# Nanobody variants against a putative Plasmodium BSD-domain protein

The target is a putative BSD-domain protein from Plasmodium: MGNKQGKRKKYELCEIQYEKEFELKPPWQELIIWALEDLNASLNIAIIKNIIEEIKDITASAESFFNITEGHCIGGFMFDNKYVTWASFLLTEIKSLKKVRYYIVPKLISEDEFWLKYFSTIKMIIVKHAFESKKQ

The starting nanobody, numbered sequentially along the chain: EVQLLESGGGEVQPGGSLRLSCAASGFTSPALLWSWYRQAPGKQREWVSHIFLSGRTSYAESVKGRFTISRDNAKNTLYLQMSSLRAEDTAVYYCARWDIGDGYIKKVWGQGTLVTVKP

In silico complex, binder last:
């Protein structure tokens, strides 16, 4: 009847490791929750670093931005307080994002369309990985 | 298996108050994030409030100052204290809980409880 002491400690230690890995700098935790909030999907915590690096790669260059963000569109998107707050953190966190935005906005793309494409792609990246739960 | 069961919905006059509860069962760890959502007839489900593992809370602008989210970890129960209710608050209210299990973050939904604010 009941669990061994060692079994509970092992589970708790694994949970603590995953909680630590999920305790991310703003806005990463909130972005992941936001991308998945309307889905019955799950996300492998072990690949969160890969997701973050893939998001950073969106703006490896202006060309990569336009290529990677093509075709992704959140319906009804408004660049409101939530997205503005997230954009502020991301511009500080990702040097390449700051550079690419400076180069192409507003010359090649409007501010609103830039962030629509950017956040739509972030959502797609996170959702893609949530459905690939069997990958190593 | 894990389950969430909402209760406390009902009919209330404008300006009235209700307290919703969401009882969790079958979970072996604390909630990473526990949330209330609502869906009015013919509308998309919308987020209402979060309470994080840290205890930090957040609210949709439409409910700030009127709704309070809280939890009782000993009872494994989430609450939503709703006050100053308006007709536009009429909806089915759902709780949702994000948990860590087997190396994944997973979301579990409750079945909902109906709140009707009479005109």
């Amino acid at each position: 009847m009941g669990n061994k002491q060692g079994k509970r400690k092992k589970y708790e230690l694994c949970e603590i490791q995953y909680e630590k890995e999920f305790e991310l700098k703003p806005p990463w935790q909130e972005l992941i929750i936001w991308a998945l909030e309307d889905l019955n999907a799950s996300l492998n915590i072990a690949i969160i670093k890969n997701i973050i690096e893939e998001i950073k790669d969106i703006t490896a260059s202006a060309e990569s931005f336009f290529n990677i963000t093509e075709g992704h569109c959140i319906g009804g998107f408004m660049f409101d307080n939530k997205y503005v707050t997230w954009a502020s953190f991301l511009l500080t966190e990702i040097k390449s994002l700051k550079k690419v935005r400076y180069y192409i906005v507003p010359k090649l793309i409007s501010e609103d369309e830039f962030w629509l494409k950017y956040f739509s792609t972030i959502k797609m990246i996170i959702v893609k990985h949530a459905f690939e739960s069997k990958k190593q | 298996e894990v389950q969430l069961l909402e209760s406390g919905g009902g009919e209330v006059q404008p300006g009235g108050s209700l307290r919703l509860s969401c009882a969790a069962s079958g979970f072996t760890s604390p909630a990473l994030l526990w949330s209330w959502y609502r869906q009015a007839p013919g509308k998309q489900r919308e987020w209402v409030s979060h309470i994080f593992l840290s205890g930090r809370t957040s609210y949709a602008e439409s409910v700030k100052g009127r709704f309070t989210i809280s939890r009782d970890n000993a009872k494994n129960t989430l609450y939503l204290q709703m006050s100053s209710l308006r007709a536009e608050d009429t909806a089915v209210y759902y709780c949702a809980r994000w948990d860590i299990g087997d190396g994944y973050i997973k979301k579990v939904w409750g079945q909902g409880t109906l709140v009707t604010v009479k005109p």

All structures and binding changes here come from a model's predictions for each variant, and none is measured.

## 1. Lysine 106 to phenylalanine

The model cannot place the starting nanobody reliably on the target, so its CDR3 residue Lys106 has no assignable partners. If I had to sum up the prediction for phenylalanine in a word, it'd be neutral. Trading a charge for an aromatic ring leaves the placement uncertain, and the start remains the current lead.

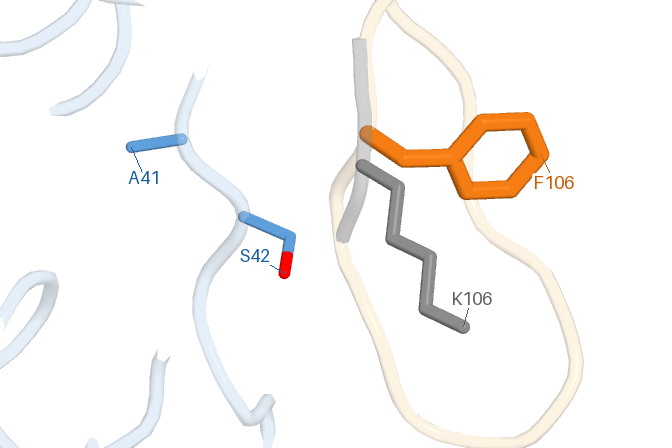
Lysine 106 to phenylalanine near target Ala41 and Ser42, with the old side chain gray, the new one orange and target residues blue. Here and below, any dashes link polar atoms that lie close in one sampled model; the text follows the consensus of the predictions, so the two can differ.

## 2. Isoleucine 105 to asparagine

This mutation puts a polar amide in place of the binder's hydrophobic Ile105, also in CDR3 and without defined contacts. Predicted binding afterward is weaker. Losing nonpolar surface may be the cost, but there is no dependable complex to check that against.

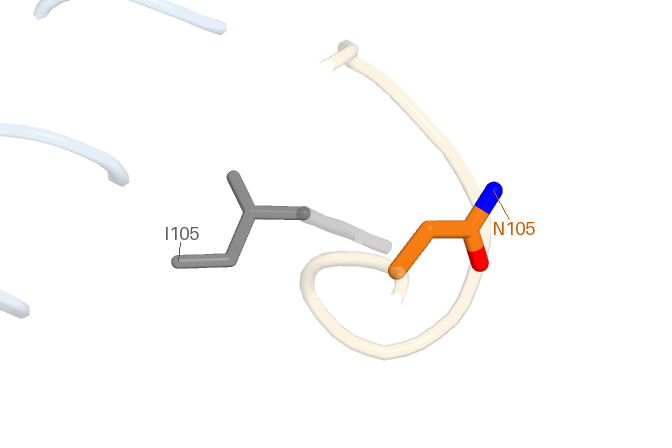
Isoleucine 105 to asparagine, with the old binder overlaid on the new pose and no target residue close enough to draw.

## 3. Serine 29 to tyrosine

In CDR1, small Ser29, whose partners are likewise unknown, becomes a bulky aromatic. The model says tyrosine weakens the interface with the target. The docking stays unresolved, so contacts offer no explanation, and serine is kept.

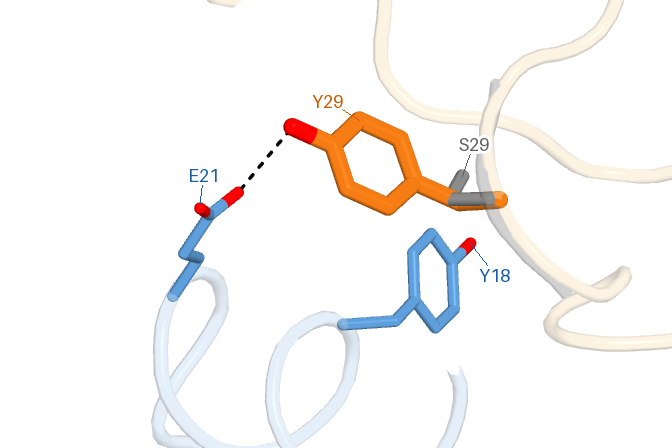
Serine 29 to tyrosine near target Tyr18 and Glu21, with the old binder overlaid on the new pose.

## 4. Isoleucine 105 to glutamate

Binder Ile105, still without a defined partner, now gives way to a negative charge. In a word, the prediction is worse. This design has no trustworthy placement either, though together with asparagine it suggests that the position prefers a hydrophobic side chain.

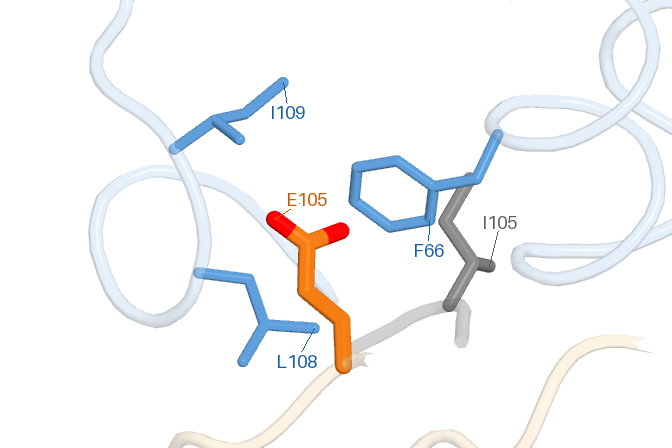
Isoleucine 105 to glutamate near target Phe66, Leu108 and Ile109, with the old binder overlaid on the new pose.

## 5. Tyrosine 104 to isoleucine

Here a branched aliphatic group replaces the ring of CDR3's Tyr104, whose contacts in the current lead are uncertain. Computed binding after the mutation is weaker. No reliable complex emerges, but one reading is that hydrophobicity alone cannot stand in for the ring.

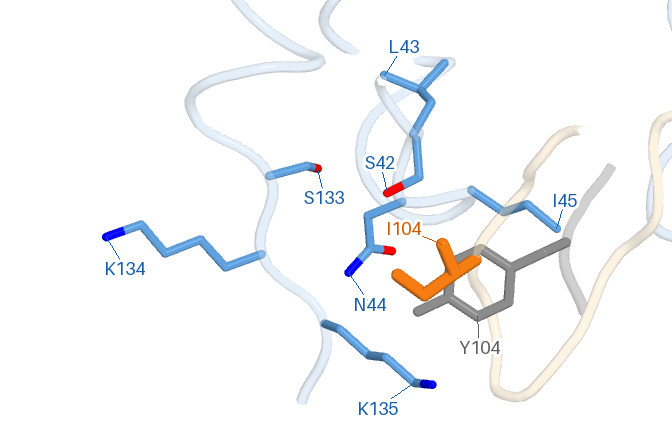
Tyrosine 104 to isoleucine, with target Ser42 through Ile45 and Ser133 through Lys135.

## 6. Tyrosine 104 to glutamine

The same unplaced binder tyrosine becomes glutamine, which can hydrogen bond but has no ring. According to the model, this weakens the interface, and the start remains the current lead. The placement is again doubtful. With both a polar and an aliphatic substitute falling short, aromatic shape may be what counts.

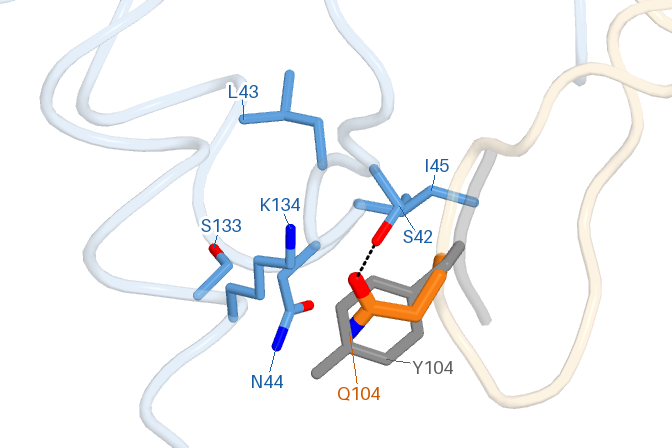
Tyrosine 104 to glutamine, with target Ser42 through Ile45, Ser133 and Lys134.

## 7. Leucine 33 to lysine

Leu33 in CDR1, with no contacts that can be assigned, becomes a longer, positively charged residue. If I had to sum up the predicted effect, it'd be far better, and this design becomes the current lead.

The nanobody now takes a defined position. Its Lys33 rests against target Ile33 (the shared number is a coincidence) and forms a salt bridge with target Glu37, one helical turn along. Lysine probably suits this spot because its hydrocarbon stem can cover the isoleucine while its tip pairs with the carboxylate. Leucine has no way to satisfy that charge.

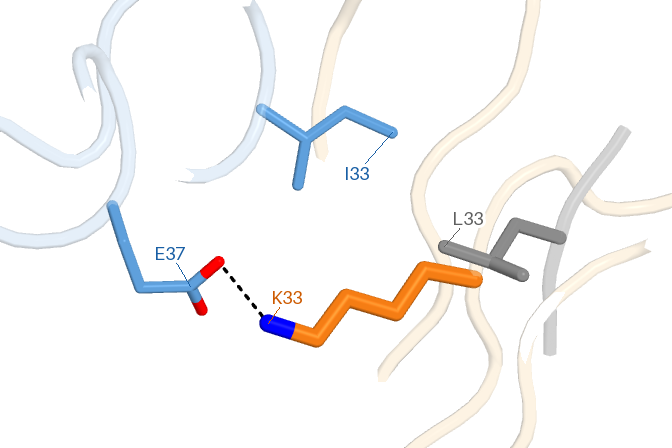
Leucine 33 to lysine, with target Ile33 and Glu37.

## 8. Isoleucine 105 to proline

In the current lead, binder Ile105 lies against target Ile45 and makes a main-chain hydrogen bond with the backbone of target Leu43. Predicted binding with proline is much weaker. The model loses its defined placement altogether. Proline lacks an amide hydrogen and restricts the backbone, so it likely disrupts the pairing of CDR3 with this target loop despite being nonpolar.

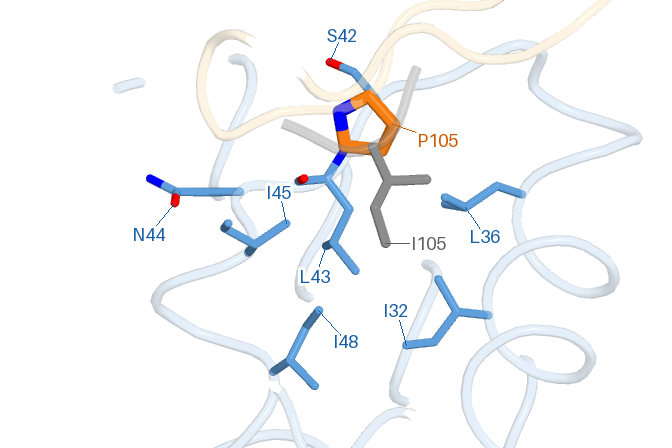
Isoleucine 105 to proline, overlaid on the earlier pose, with target residues including Leu36, Leu43, Ile45 and Ile48.

## 9. Arginine 56 to tyrosine

Arg56 in CDR2 forms a salt bridge with target Glu30, and this design swaps it for an uncharged ring. The model says the mutation weakens the interface. Tyr56 finds no consistent partner, and although binder Ile100 picks up a contact with target Phe22, that apparently does not compensate. Either the lost charge pair or a poor fit for the ring could be responsible. Arginine stays.

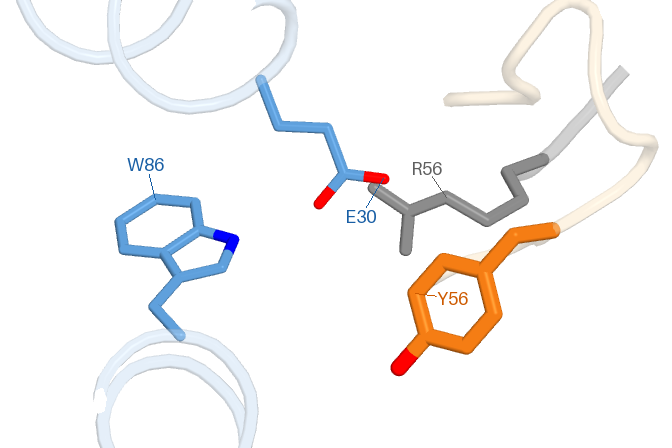
Arginine 56 to tyrosine, with target Glu30 and Trp86.

## 10. Leucine 32 to phenylalanine

Leu32 in CDR1 sits against target Ile33, and phenylalanine offers a larger hydrophobic group there. Summed up briefly, the prediction is far worse. The complex is no longer reliably defined. My inference is that the rigid ring does not fit where leucine does, and may disturb the neighboring Lys33 of the binder.

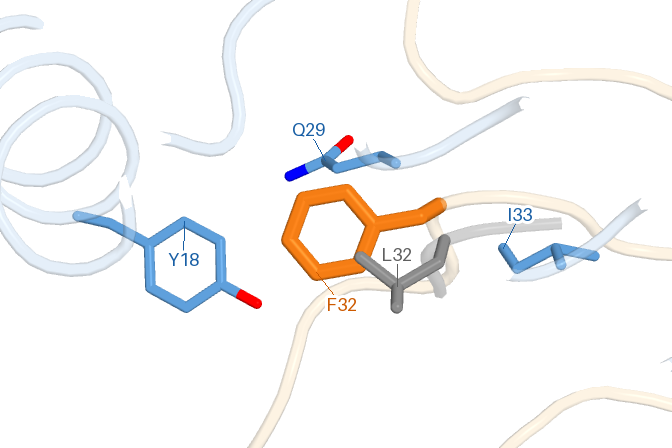
Leucine 32 to phenylalanine, overlaid on the earlier pose, with target Tyr18, Gln29 and Ile33.

## 11. Tyrosine 104 to lysine

Binder Tyr104 now lies across the target loop residues Ser42, Leu43 and Asn44. Modelled binding after the change to lysine is much weaker. No dependable placement survives. As with isoleucine and glutamine, the likely problem is the loss of a broad, flat surface to lay on the loop.

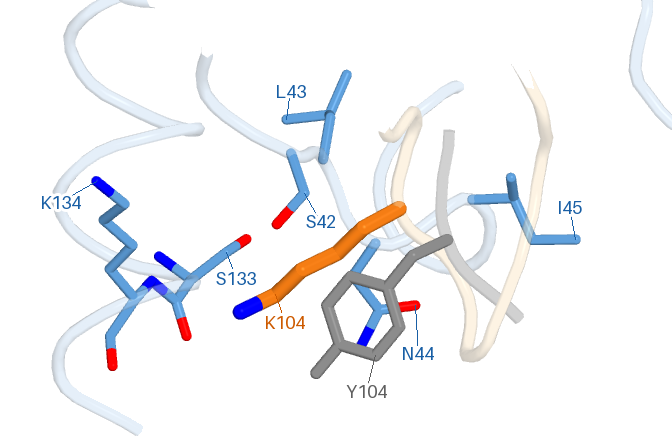
Tyrosine 104 to lysine, overlaid on the earlier pose, with target Ser42 through Ile45, Ser133 and Lys134.

## 12. Glycine 101 to isoleucine

Gly101 in CDR3 has no persistent contact with the target, and this mutation gives it a branched side chain. The model says isoleucine strengthens the interface, so it joins Lys33 in the current lead. Ile101 has no regular partner either, which leaves the gain unexplained by contacts. Replacing a flexible glycine might help hold CDR3 in a useful shape.

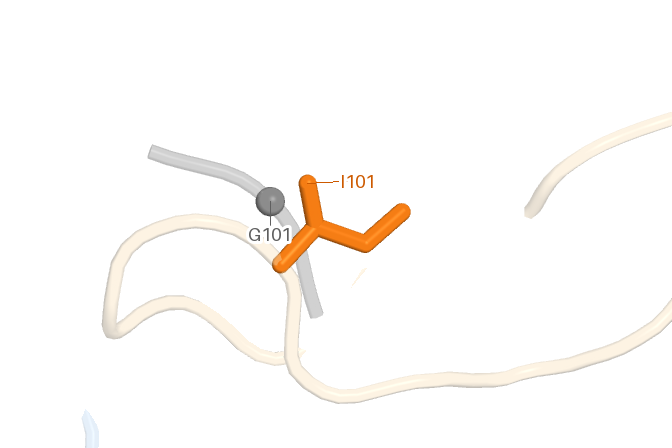
Glycine 101 to isoleucine, with no target residue close enough to draw.

## 13. Arginine 56 to asparagine

Binder Arg56, still paired with target Glu30, becomes a short, neutral amide. My one-word summary of the prediction is neutral, and the current lead keeps arginine. Asn56 only grazes Glu30, so the salt bridge appears dispensable in this background. That suggests tyrosine's trouble involves more than lost charge, although that design also lacks Ile101.

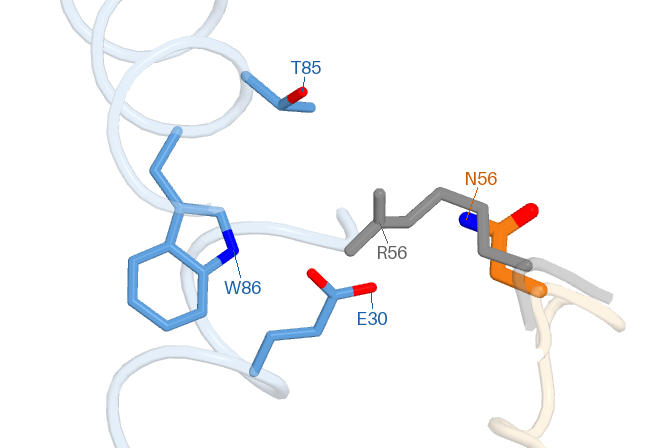
Arginine 56 to asparagine, with target Glu30, Thr85 and Trp86.

## 14. Glycine 103 to asparagine

Gly103 in CDR3 hydrogen bonds to target Ile45, backbone to backbone. Expected binding with asparagine is about the same, so glycine is retained. Asn103 preserves the bond and adds some packing against Ile45. The main chain probably does the useful work here, with the extra contact contributing little.

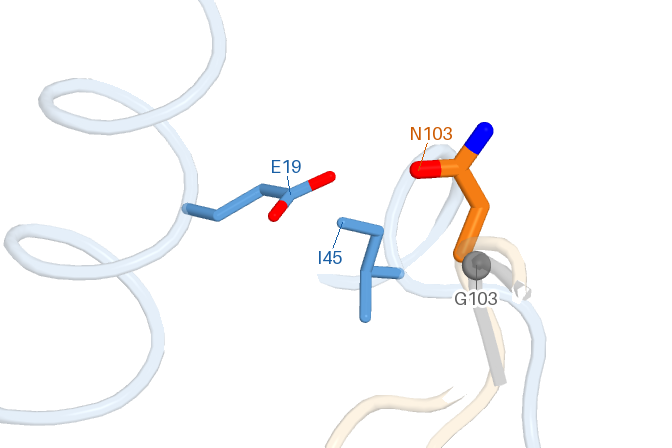
Glycine 103 to asparagine, with target Glu19 and Ile45.

## 15. Tyrosine 104 to phenylalanine

This mutation removes just the hydroxyl from binder Tyr104, which contacts target Leu43 and Asn44 in the current lead. The model says it leaves the interface essentially intact, and tyrosine stays. Phe104 covers target Ser42, Leu43 and Asn44. Set beside the nonaromatic substitutions, this points to the ring as the important feature and the hydroxyl as optional.

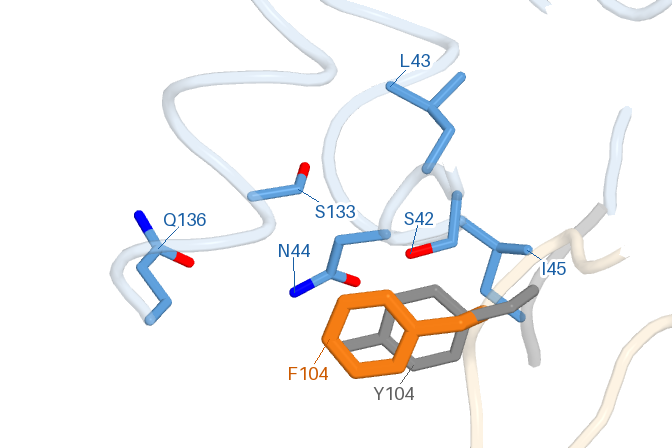
Tyrosine 104 to phenylalanine, with target Ser42 through Ile45, Ser133 and Gln136.

## 16. Leucine 53 to glycine

Leu53 in CDR2 only brushes target Gln29, and glycine removes its side chain entirely. If I had to give the prediction one word, it'd be better, making this the current lead. Gly53 makes no lasting contact with the target, so no new interaction there accounts for the gain. Less bulk or a freer backbone may let CDR2 settle more comfortably beside the target helix.

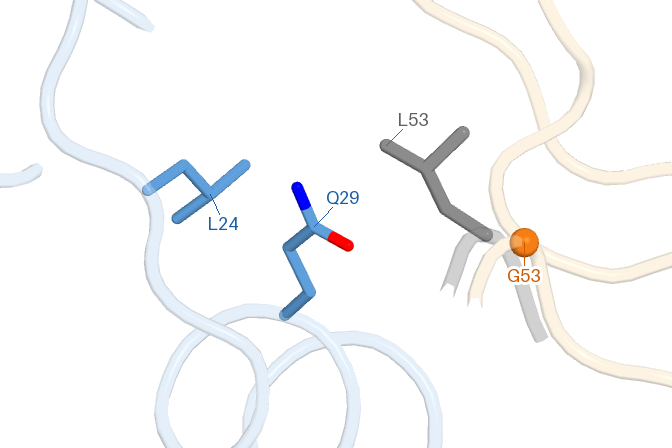
Leucine 53 to glycine, with target Leu24 and Gln29.

## 17. Tryptophan 98 to arginine

Trp98 in CDR3 lies over target Ile33, Leu36 and Glu37, and also hydrogen bonds to Glu37. Predicted binding after the switch to arginine is far weaker, so tryptophan stays.

Arg98 hydrogen bonds to the backbone of target Leu36, Leu39 and Ala41. Meanwhile, binder Lys107 trades its salt bridge with Glu37 for a hydrogen bond to that residue's backbone, and binder Arg56 gains packing against target Glu30. These new contacts apparently cannot replace the indole's broad coverage of the helix and the lost charge pair.

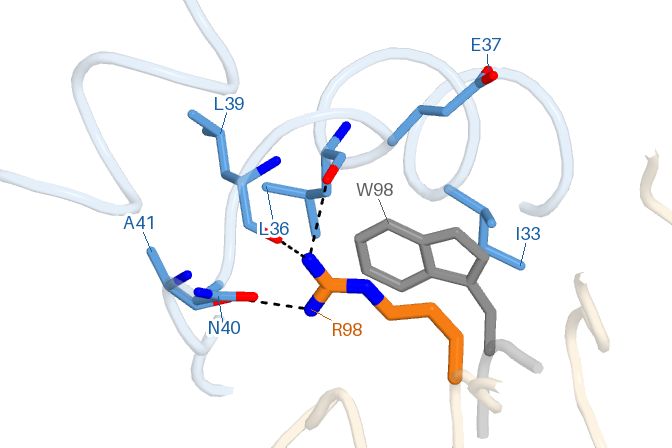
Tryptophan 98 to arginine, with target Ile33, Leu36, Glu37 and Leu39 through Ala41.

## What this target wants from a binder

The best design overall is design 16, which combines leucine 33 to lysine, glycine 101 to isoleucine and leucine 53 to glycine. It ranks far above the start, with moderate confidence in its predicted interface.

Its sequence: EVQLLESGGGEVQPGGSLRLSCAASGFTSPALKWSWYRQAPGKQREWVSHIFGSGRTSYAESVKGRFTISRDNAKNTLYLQMSSLRAEDTAVYYCARWDIIDGYIKKVWGQGTLVTVKP

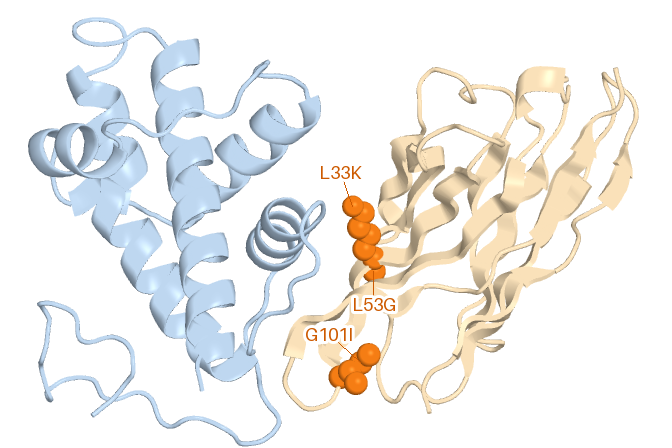
The whole final complex, with the target pale blue, the binder pale orange and side chains that differ from the start as orange spheres.

On the target helix carrying Ile33, Leu36 and Glu37, the predictions favor hydrophobic packing combined with polar partners for the glutamate. The binder's Lys33 and Trp98 each supply both, and its Leu32 adds aliphatic packing. Binder Lys107 and framework Tyr37 also engage Glu37, while Phe52 and Arg56 meet target Glu30. Of those four, only Arg56 is varied, and it tolerates asparagine.

Along target Ser42 through Ile45, the predictions favor backbone pairing through binder positions 103 and 105, an aromatic ring at 104, and a hydrophobic residue with a free backbone NH, such as isoleucine, at 105. Away from direct contact, they prefer isoleucine at 101 and glycine at 53, possibly for reasons of loop shape.

The changes they disfavor most in the binder are phenylalanine at 32, arginine at 98, lysine at 104 and proline at 105. They also argue against isoleucine or glutamine at 104, asparagine or glutamate at 105, and tyrosine at 29 or 56.